The binder covered a surface of the ribosomal-protein-serine acetyltransferase from Salibacterium where helices bordered a set of strands, presenting aromatic rings among polar and charged side chains. It was a nanobody of 124 residues, numbered here sequentially along the chain, as is the target. All structures and binding effects described were computed, not measured.

Target sequence: MFLYQMNESTTLKMLDRNDTEALFSLTRKYAEELKTWLPWVEHTTTPADTKAFIRSAMQQFADGNGWQAGIWYDGELAGVIGFHYIDEVNRAASIGYWIAPPFEKRGLVTTSCRALLAHAFDELDLHRVEIKAAKANEKSRAVPARLGFQEEGRLRGAERVNGTYLDVIVYSMLQEEWKRRG

Starting nanobody: QVQLVESVGGLVQPGDSLRLSCAASGPTFLIQRVAWFRQVPGKEREFVSHIQRGGTTNYADSVEGRFTISRDSAKRTVYLQMNTLAPEDTAAYYCAALTGDYYNFKHPELYDSWGQGTLVTVSS

In silico complex, binder last:
């Protein structure tokens, strides 16, 4: 079990099968808010859907292709953050995240993302990390902005969400930029 | 737009093997996963297998152990090796690409791009 204590109230813990019920319940409770940017939310209708995701995430970790962690705040599951992929050939990774509305505006995603950056650049010796977010998703975009990612451009109509094509903003950070801060 | 083209399927005997390919073109760097689905007339499209950008795969229970999905990144092609084919595997096979997040891979509605489909018939 991978666990990282970020501070007294906040923990990252890699998702495993014991988290299925908590994650499914969180997703269902806030489905109306989450589905705005996360098209899979409407299709996560039974615990089996969440179990399949967690099994795939555990396989991803075993393959060295990434991993997914729960963000736990004061013992409650608040959201998910992880690496969509880790590309060992190009030494690059992509970070994705979401957080349930009651846990917003507490710095949880930013703090969690900083921990993943340290892992990516300091432990895995990766060259590049990227974050992509829909142009209109100001909350998601604020995270890489606060962390000092460079905005590289806009991918027009790059993501289809609920029948609508969304522009996606690409943010990146290079290892040399990470090391200069620290 | 990502475009996908499946190889020609075929008619085979029970116990035979067949390999399908799915060639991708366009902005393929946006693809987060490629999946195979299949459809018997009168039924919904059913998940067969997927491969994630990082190489991780998952299979439907009905094909696990018999089918293998793989990728040749240089050729922008995903393959489905189907071994020990049975009459129940007779279907139209479709490849699909998803440019979105990783949370759900079994629902065809989430996939952005689709091939035209190719028929695989396993004689009884």
């Amino acid at each position: 079990m991978f666990l990282y204590q970020m501070n007294e109230s906040t923990t990252l813990k890699m998702l495993d099968r014991n988290d299925t019920e908590a994650l499914f319940s969180l997703t269902r409770k806030y489905a109306e808010e989450l589905k705005t940017w996360l098209p899979w939310v409407e299709h996560t209708t039974t615990p089996a859907d969440t179990k399949a995701f967690i099994r795939s995430a555990m396989q991803q970790f075993a393959d060295g292709n990434g991993w997914q962690a729960g963000i736990w705040y004061d013992g409650e599951l608040a959201g998910v953050i992880g690496f969509h992929y880790i590309d060992e050939v190009n030494r690059a990774a992509s970070i994705g995240y979401w957080i349930a509305p009651p846990f917003e505006k507490r710095g949880l995603v930013t703090t969690s993302c900083r921990a993943l950056l340290a892992h990516a650049f300091d432990e895995l010796d990766l060259h590049r990390v990227e974050i992509k977010a829909a142009k209109a998703n100001e909350k998601s975009r604020a995270v890489p902005a606060r962390l000092g990612f460079q905005e590289e451009g806009r991918l027009r109509g790059a993501e289809r969400v609920n029948g609508t094509y969304l522009d996606v903003i690409v943010y990146s950070m290079l290892q040399e930029e990470w090391k200069r801060r620290g | 737009q990502v475009q996908l083209v499946e190889s020609v399927g075929g008619l085979v005997q029970p116990g035979d093997s067949l390999r399908l390919s799915c060639a991708a073109s366009g902005p393929t760097f946006l693809i987060q996963r490629v999946a195979w689905f299949r459809q018997v007339p009168g039924k919904e499209r059913e998940f067969v297998s997927h491969i994630q950008r990082g190489g991780t795969t998952n299979y439907a229970d009905s094909v696990e152990g018999r089918f293998t999905i793989s990728r040749d990144s240089a050729k922008r092609t995903v393959y489905l090796q189907m071994n020990t084919l049975a009459p129940e595997d007779t279907a139209a096979y479709y490849c699909a690409a998803l440019t979105g997040d990783y949370y759900n891979f079994k629902h065809p509605e989430l996939y952005d791009s689709w091939g035209q489909g190719t028929l695989v018939t396993v004689s009884s």

Each trial altered the template, the best design up to that point. Substitutions always refer to the binder.

## Trial 1: G55V and L110F

Gly55 in CDR2 grazed target Asn65, while Leu110 in CDR3 packed against target Pro39, Trp40 and His43. When both substitutions were introduced, predicted binding was greatly weakened. No reliable pose emerged. Phenylalanine may have crowded a site fitted to leucine, or valine may have restricted a turn that needed glycine.

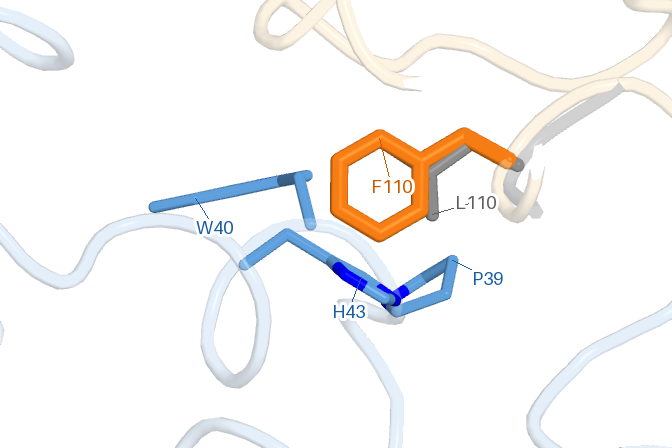
L110F is laid onto the template's pose beside Pro39, Trp40 and His43, with the old side chain gray, the new one orange and target residues blue. Here and below, any dashes link polar atoms that lie close in one sampled model; a bond that most other predictions lack is treated as absent in the text.

## Trial 2: D101L and N104G

In CDR3, Asp101 rested on target His84, and Asn104 brushed target Trp40, His43, Thr44 and Asp49. The variant was predicted to be far looser than the template. It could not be placed confidently, perhaps because leucine removed a polar partner for the histidine or glycine slackened the loop.

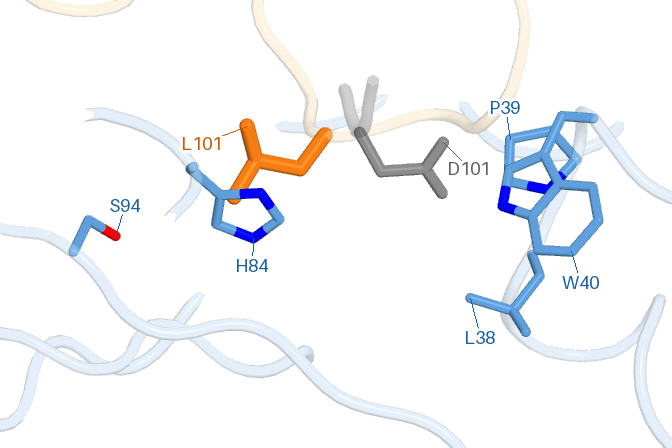
D101L is overlaid on the template's pose near target Trp40 and His84.

## Trial 3: Y102S and N104Y

Tyr102 in CDR3 lay lightly against target Phe53 and His84, and Asn104 was similarly peripheral. With these substitutions, the binder was expected to bind about equally well. Tyr104 packed against target Trp40, Thr44, Asp49, Thr50 and Phe53, and Ser102 skimmed Trp40. Binder Gln52 lost its hydrogen bond to target Ser56, possibly offsetting the added packing.

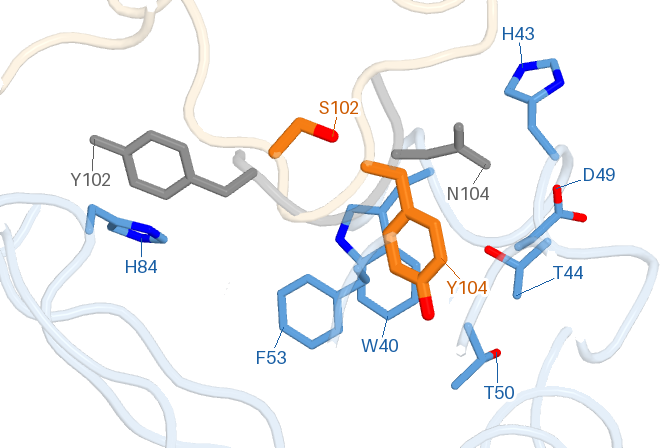
N104Y and Y102S are shown with target Trp40, Thr44, Phe53 and His84.

## Trial 4: Y103H and N104F

Tyr103 in CDR3 leaned on target Trp40, which Asn104 only grazed. In predicted standing, this pair roughly matched the template. His103 hydrogen-bonded to target Gln68 and His84, while Phe104 covered target Trp40, Thr44 and Phe53. Position 104 again accommodated a ring without evident benefit.

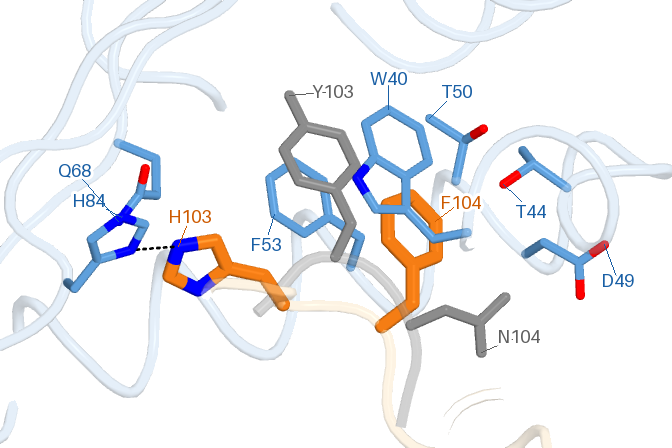
Y103H and N104F appear among target Trp40, Phe53, Gln68 and His84.

## Trial 5: G55H and G100Y

Gly55 bordered target Asn65, and Gly100 in CDR3 made slight contact with target Glu159. The computed result was a large setback. No dependable complex was obtained; either glycine may have supplied space or backbone freedom that a bulky ring could not.

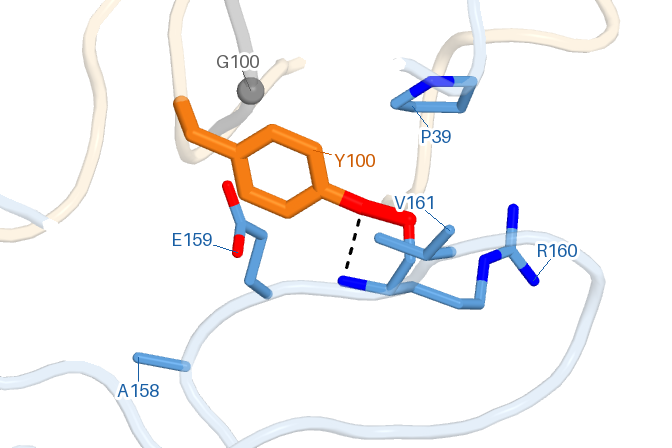
G100Y is shown near target Ala158, Glu159 and Arg160.

## Trial 6: D101L and L110F

Asp101 contacted target His84, and Leu110 sat against target Pro39, Trp40 and His43. The binder with both replaced was predicted to underperform the template badly. Its placement was uncertain. Both substitutions had now fared poorly twice, although neither had been tested alone.

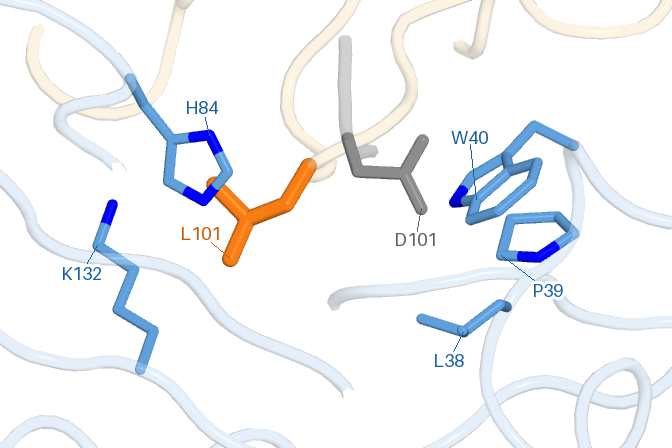
D101L is drawn with target Pro39, Trp40, His84 and Lys132.

## Trial 7: L30M and T56L

Leu30 in CDR1 lightly touched target Lys132, Leu155 and Ala158. Thr56 in CDR2 packed against target Gln59 and Gln60 and hydrogen-bonded to target Asp63 and Asn65. When both were exchanged, modelled binding fell sharply. No convincing pose remained, plausibly because the larger, nonpolar leucine suited this polar patch poorly.

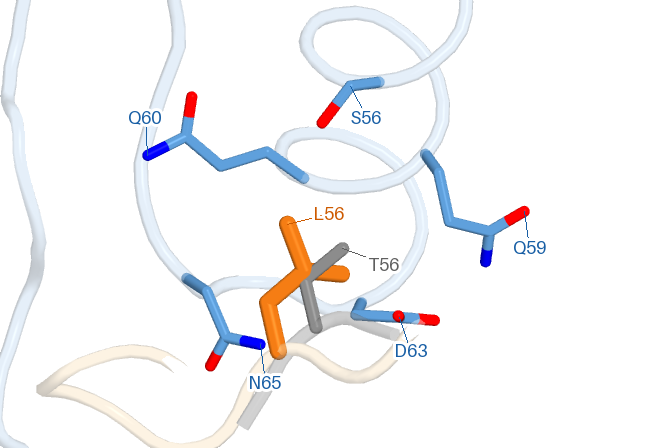
T56L faces target Gln59, Gln60, Asp63 and Asn65.

## Trial 8: R53V and F105H

Arg53 in CDR2 lay on target Tyr85, close to the like charge of target Lys132. Phe105 in CDR3 covered target Ala52 and Ser56. The prediction was for much looser binding. The variant found no settled position, suggesting that lost packing at one site or both outweighed any relief of repulsion.

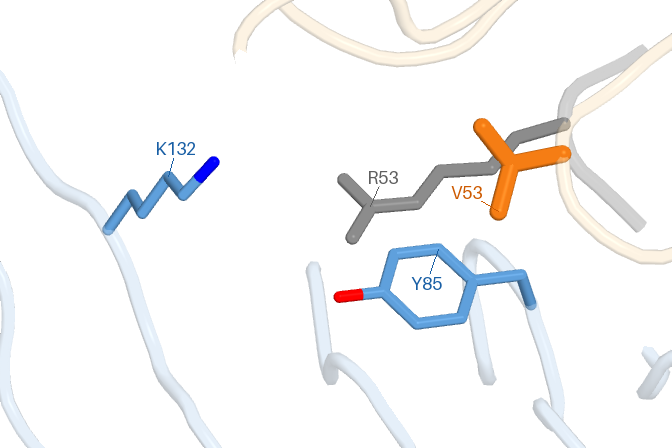
R53V is shown beside target Tyr85 and Lys132.

## Trial 9: T56Y and Y103R

Thr56 occupied the polar patch around target Gln60, and Tyr103 adjoined target Trp40. With these substitutions, the binder was expected to bind far worse. The complex could not be modelled with confidence. Tyrosine may have been too large at 56, or arginine ill suited to the aromatic surroundings of 103.

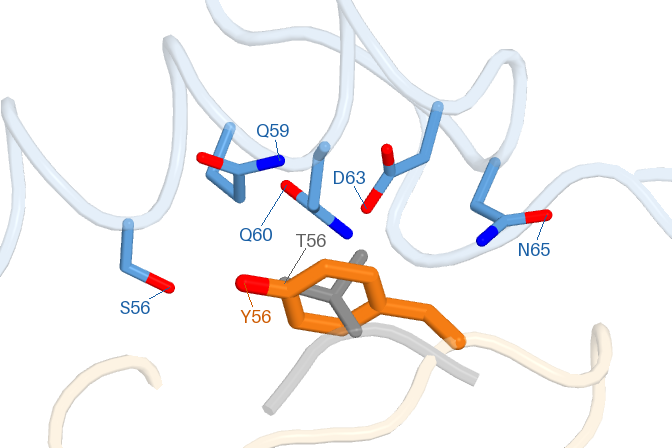
T56Y is drawn against target Gln59, Gln60, Asp63 and Asn65.

## Trial 10: N58S and E109H

Asn58 in CDR2 hydrogen-bonded to target Ser56, and Glu109 in CDR3 rested against target His43. The pair's computed standing was about level with the template. Ser58 lost the bond, while His109 preserved the packing. New hydrogen bonds, from binder Asp101 to target His84 and binder Tyr102 to the target Arg160 backbone, may have compensated.

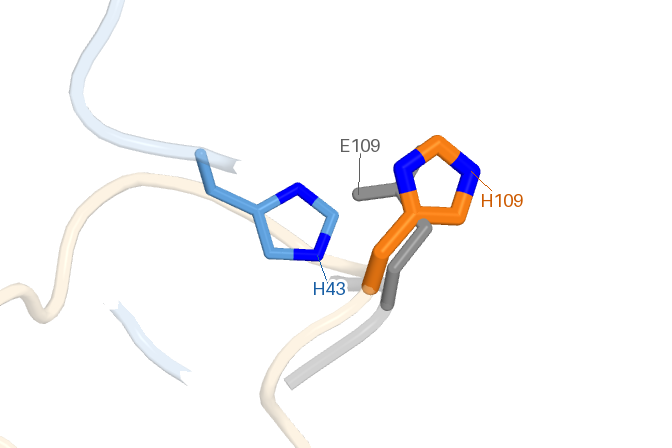
E109H is shown next to target His43.

## Trial 11: Y102L and Y103V

Tyr102 skirted target Phe53 and His84, and Tyr103 packed against target Trp40. In prediction, this was a major setback. No trustworthy pose was found. Since a variant with serine at 102 had been tolerated, losing the ring at 103 seemed the likelier cause.

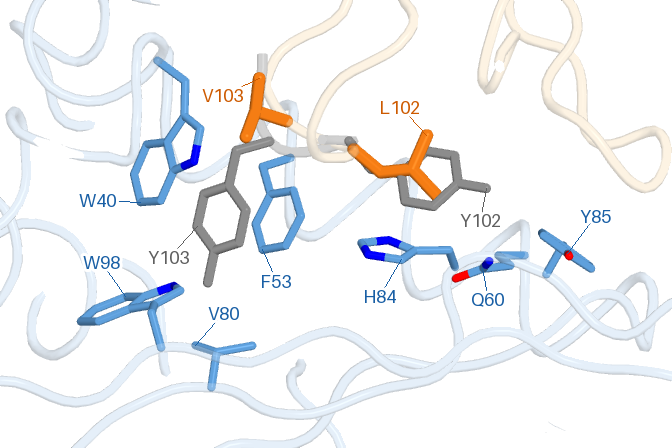
Y102L and Y103V are drawn among target Trp40, Phe53, His84 and Trp98.

## Trial 12: D101Y and Y102S

Asp101 lay against target His84, which Tyr102 only brushed. The binder carrying both substitutions was predicted to outbind the template by a wide margin, and it became the new template. Tyr101 packed against His84 and hydrogen-bonded to target Gln68, while Ser102 settled against target Trp40. Hydrogen bonds to target Ser56 and Asp63 were lost. A ring with a polar tip probably suited position 101, and the smaller neighbour may have made room, but their contributions were not separated.

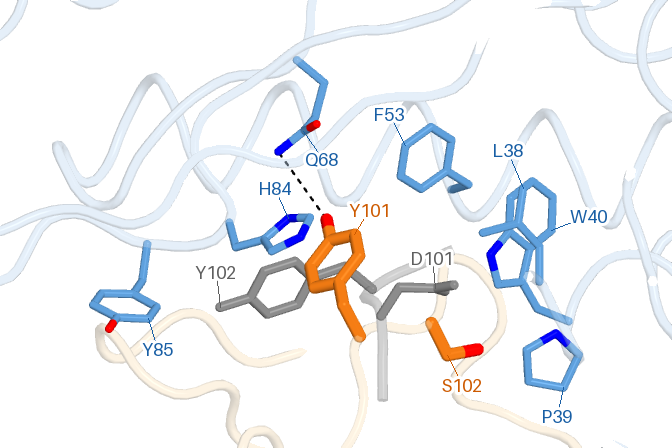
D101Y and Y102S are shown with target Trp40, Gln68 and His84.

## Trial 13: H50N and Y101L

His50 in CDR2 grazed target Ser56, and Tyr101 engaged target Gln68 and His84. When both were replaced, predicted binding weakened greatly. Asn50 made no steady contact, and Leu101 kept the His84 packing but lost the Gln68 bond. All three variants with Leu101 had fared badly, suggesting that nonpolar contact alone was insufficient there.

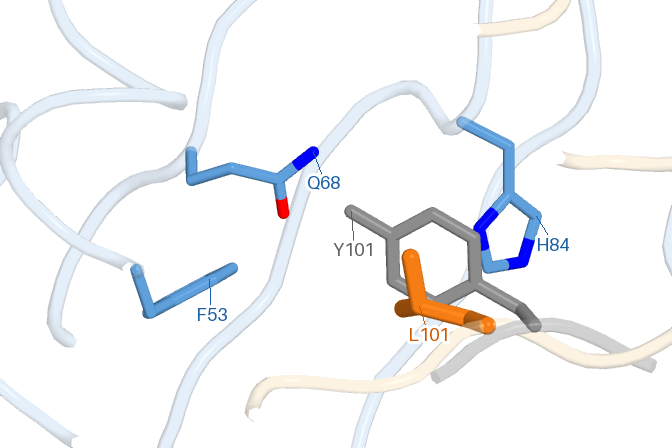
Y101L is drawn beside target Phe53, Gln68 and His84.

## Trial 14: L30D and F105V

Leu30 sat loosely by target Leu155 and Ala158, and Phe105 packed against target Ser56. The variant was predicted to be looser than the template. Asp30 formed a salt bridge with target Lys132, but Val105 had no lasting contact, and binder Asn58 lost its bond to Ser56. The new ion pair apparently could not repay these losses.

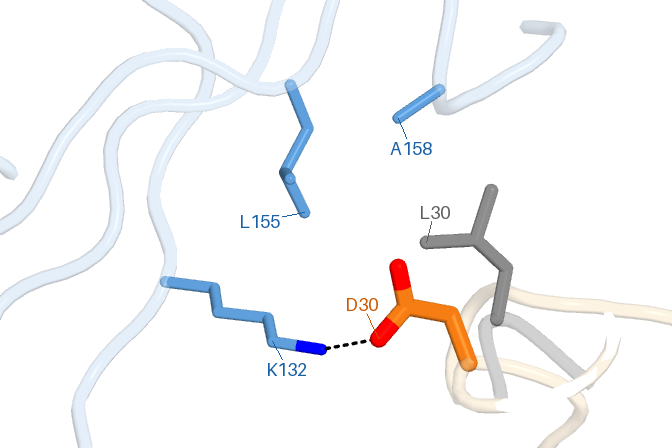
L30D is shown with target Lys132, Leu155 and Ala158.

## Trial 15: R53F and H107L

Arg53 rested on target Tyr85, and His107 in CDR3 on target His43. With these substitutions, the binder was expected to bind much worse. Both replacements retained their packing partners, and Phe53 of the binder also reached target Asp87, but binder Asn104 lost a bond to the His43 backbone. These modest changes did not readily explain so large a decline.

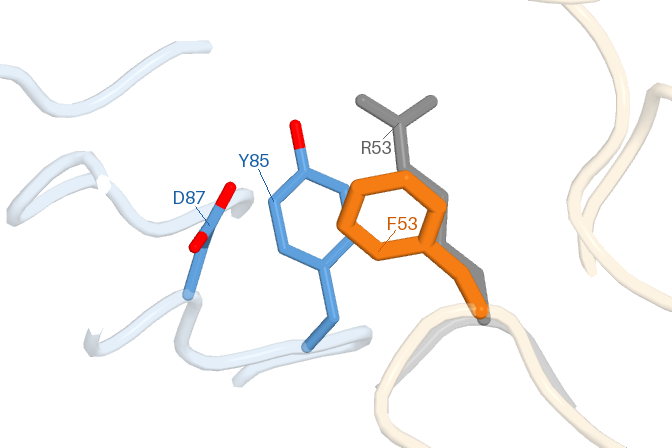
R53F lies beside target Tyr85 and Asp87.

## Trial 16: T99R and K106F

In CDR3, Thr99 hydrogen-bonded to the backbone of target Ala158, and Lys106 skimmed target Ala52. This pair outperformed the template in prediction and was retained. Arg99 bonded to the backbone of target Gly157 and packed against target Ala158 and Tyr165, while Phe106 covered target Asp49 and Ala52. The broader contact on both sides of the loop probably outweighed the loss of binder Thr56's contacts with target Gln59 and Asn65.

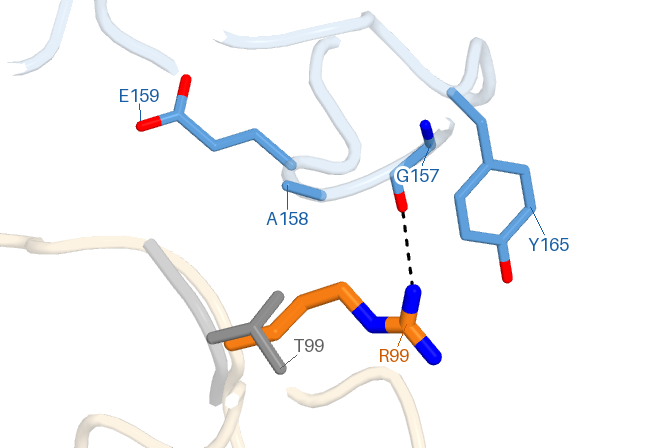
T99R is shown with target Gly157, Ala158, Glu159 and Tyr165.

## The resulting design

The best design carried T99R, D101Y, Y102S and K106F, all in CDR3. It had a confidently modelled interface and was predicted to bind far better than the starting nanobody.

Final sequence: QVQLVESVGGLVQPGDSLRLSCAASGPTFLIQRVAWFRQVPGKEREFVSHIQRGGTTNYADSVEGRFTISRDSAKRTVYLQMNTLAPEDTAAYYCAALRGYSYNFFHPELYDSWGQGTLVTVSS

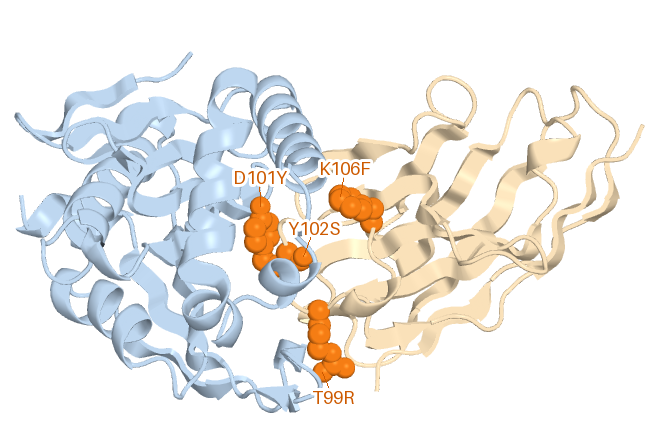
The whole complex is shown with the target pale blue, the binder pale orange and the substituted side chains as orange spheres.

The predictions favored a CDR3 rich in rings: Tyr101 against target His84, Tyr103 among target Trp40, Phe53 and Trp98, and Phe105 and Phe106 along the helix bearing target Ala52. These were accompanied by a small Ser102, a long Arg99 reaching target Gly157 and Tyr165, and Leu110 and His107 at target His43. In CDR2, they favored keeping Arg53 on target Tyr85, despite the nearby positive charge, and a compact, polar Thr56. Binder framework residues Asp61 and Glu64 added salt bridges to target Arg55.

Positions 58, 104 and 109 appeared tolerant. The predictions disfavored designs with leucine at 101, phenylalanine at 110, valine at 103 or 105, larger residues at 56, or replacements for the glycines at 55 and 100. Because substitutions always came in pairs, these preferences remained inferences.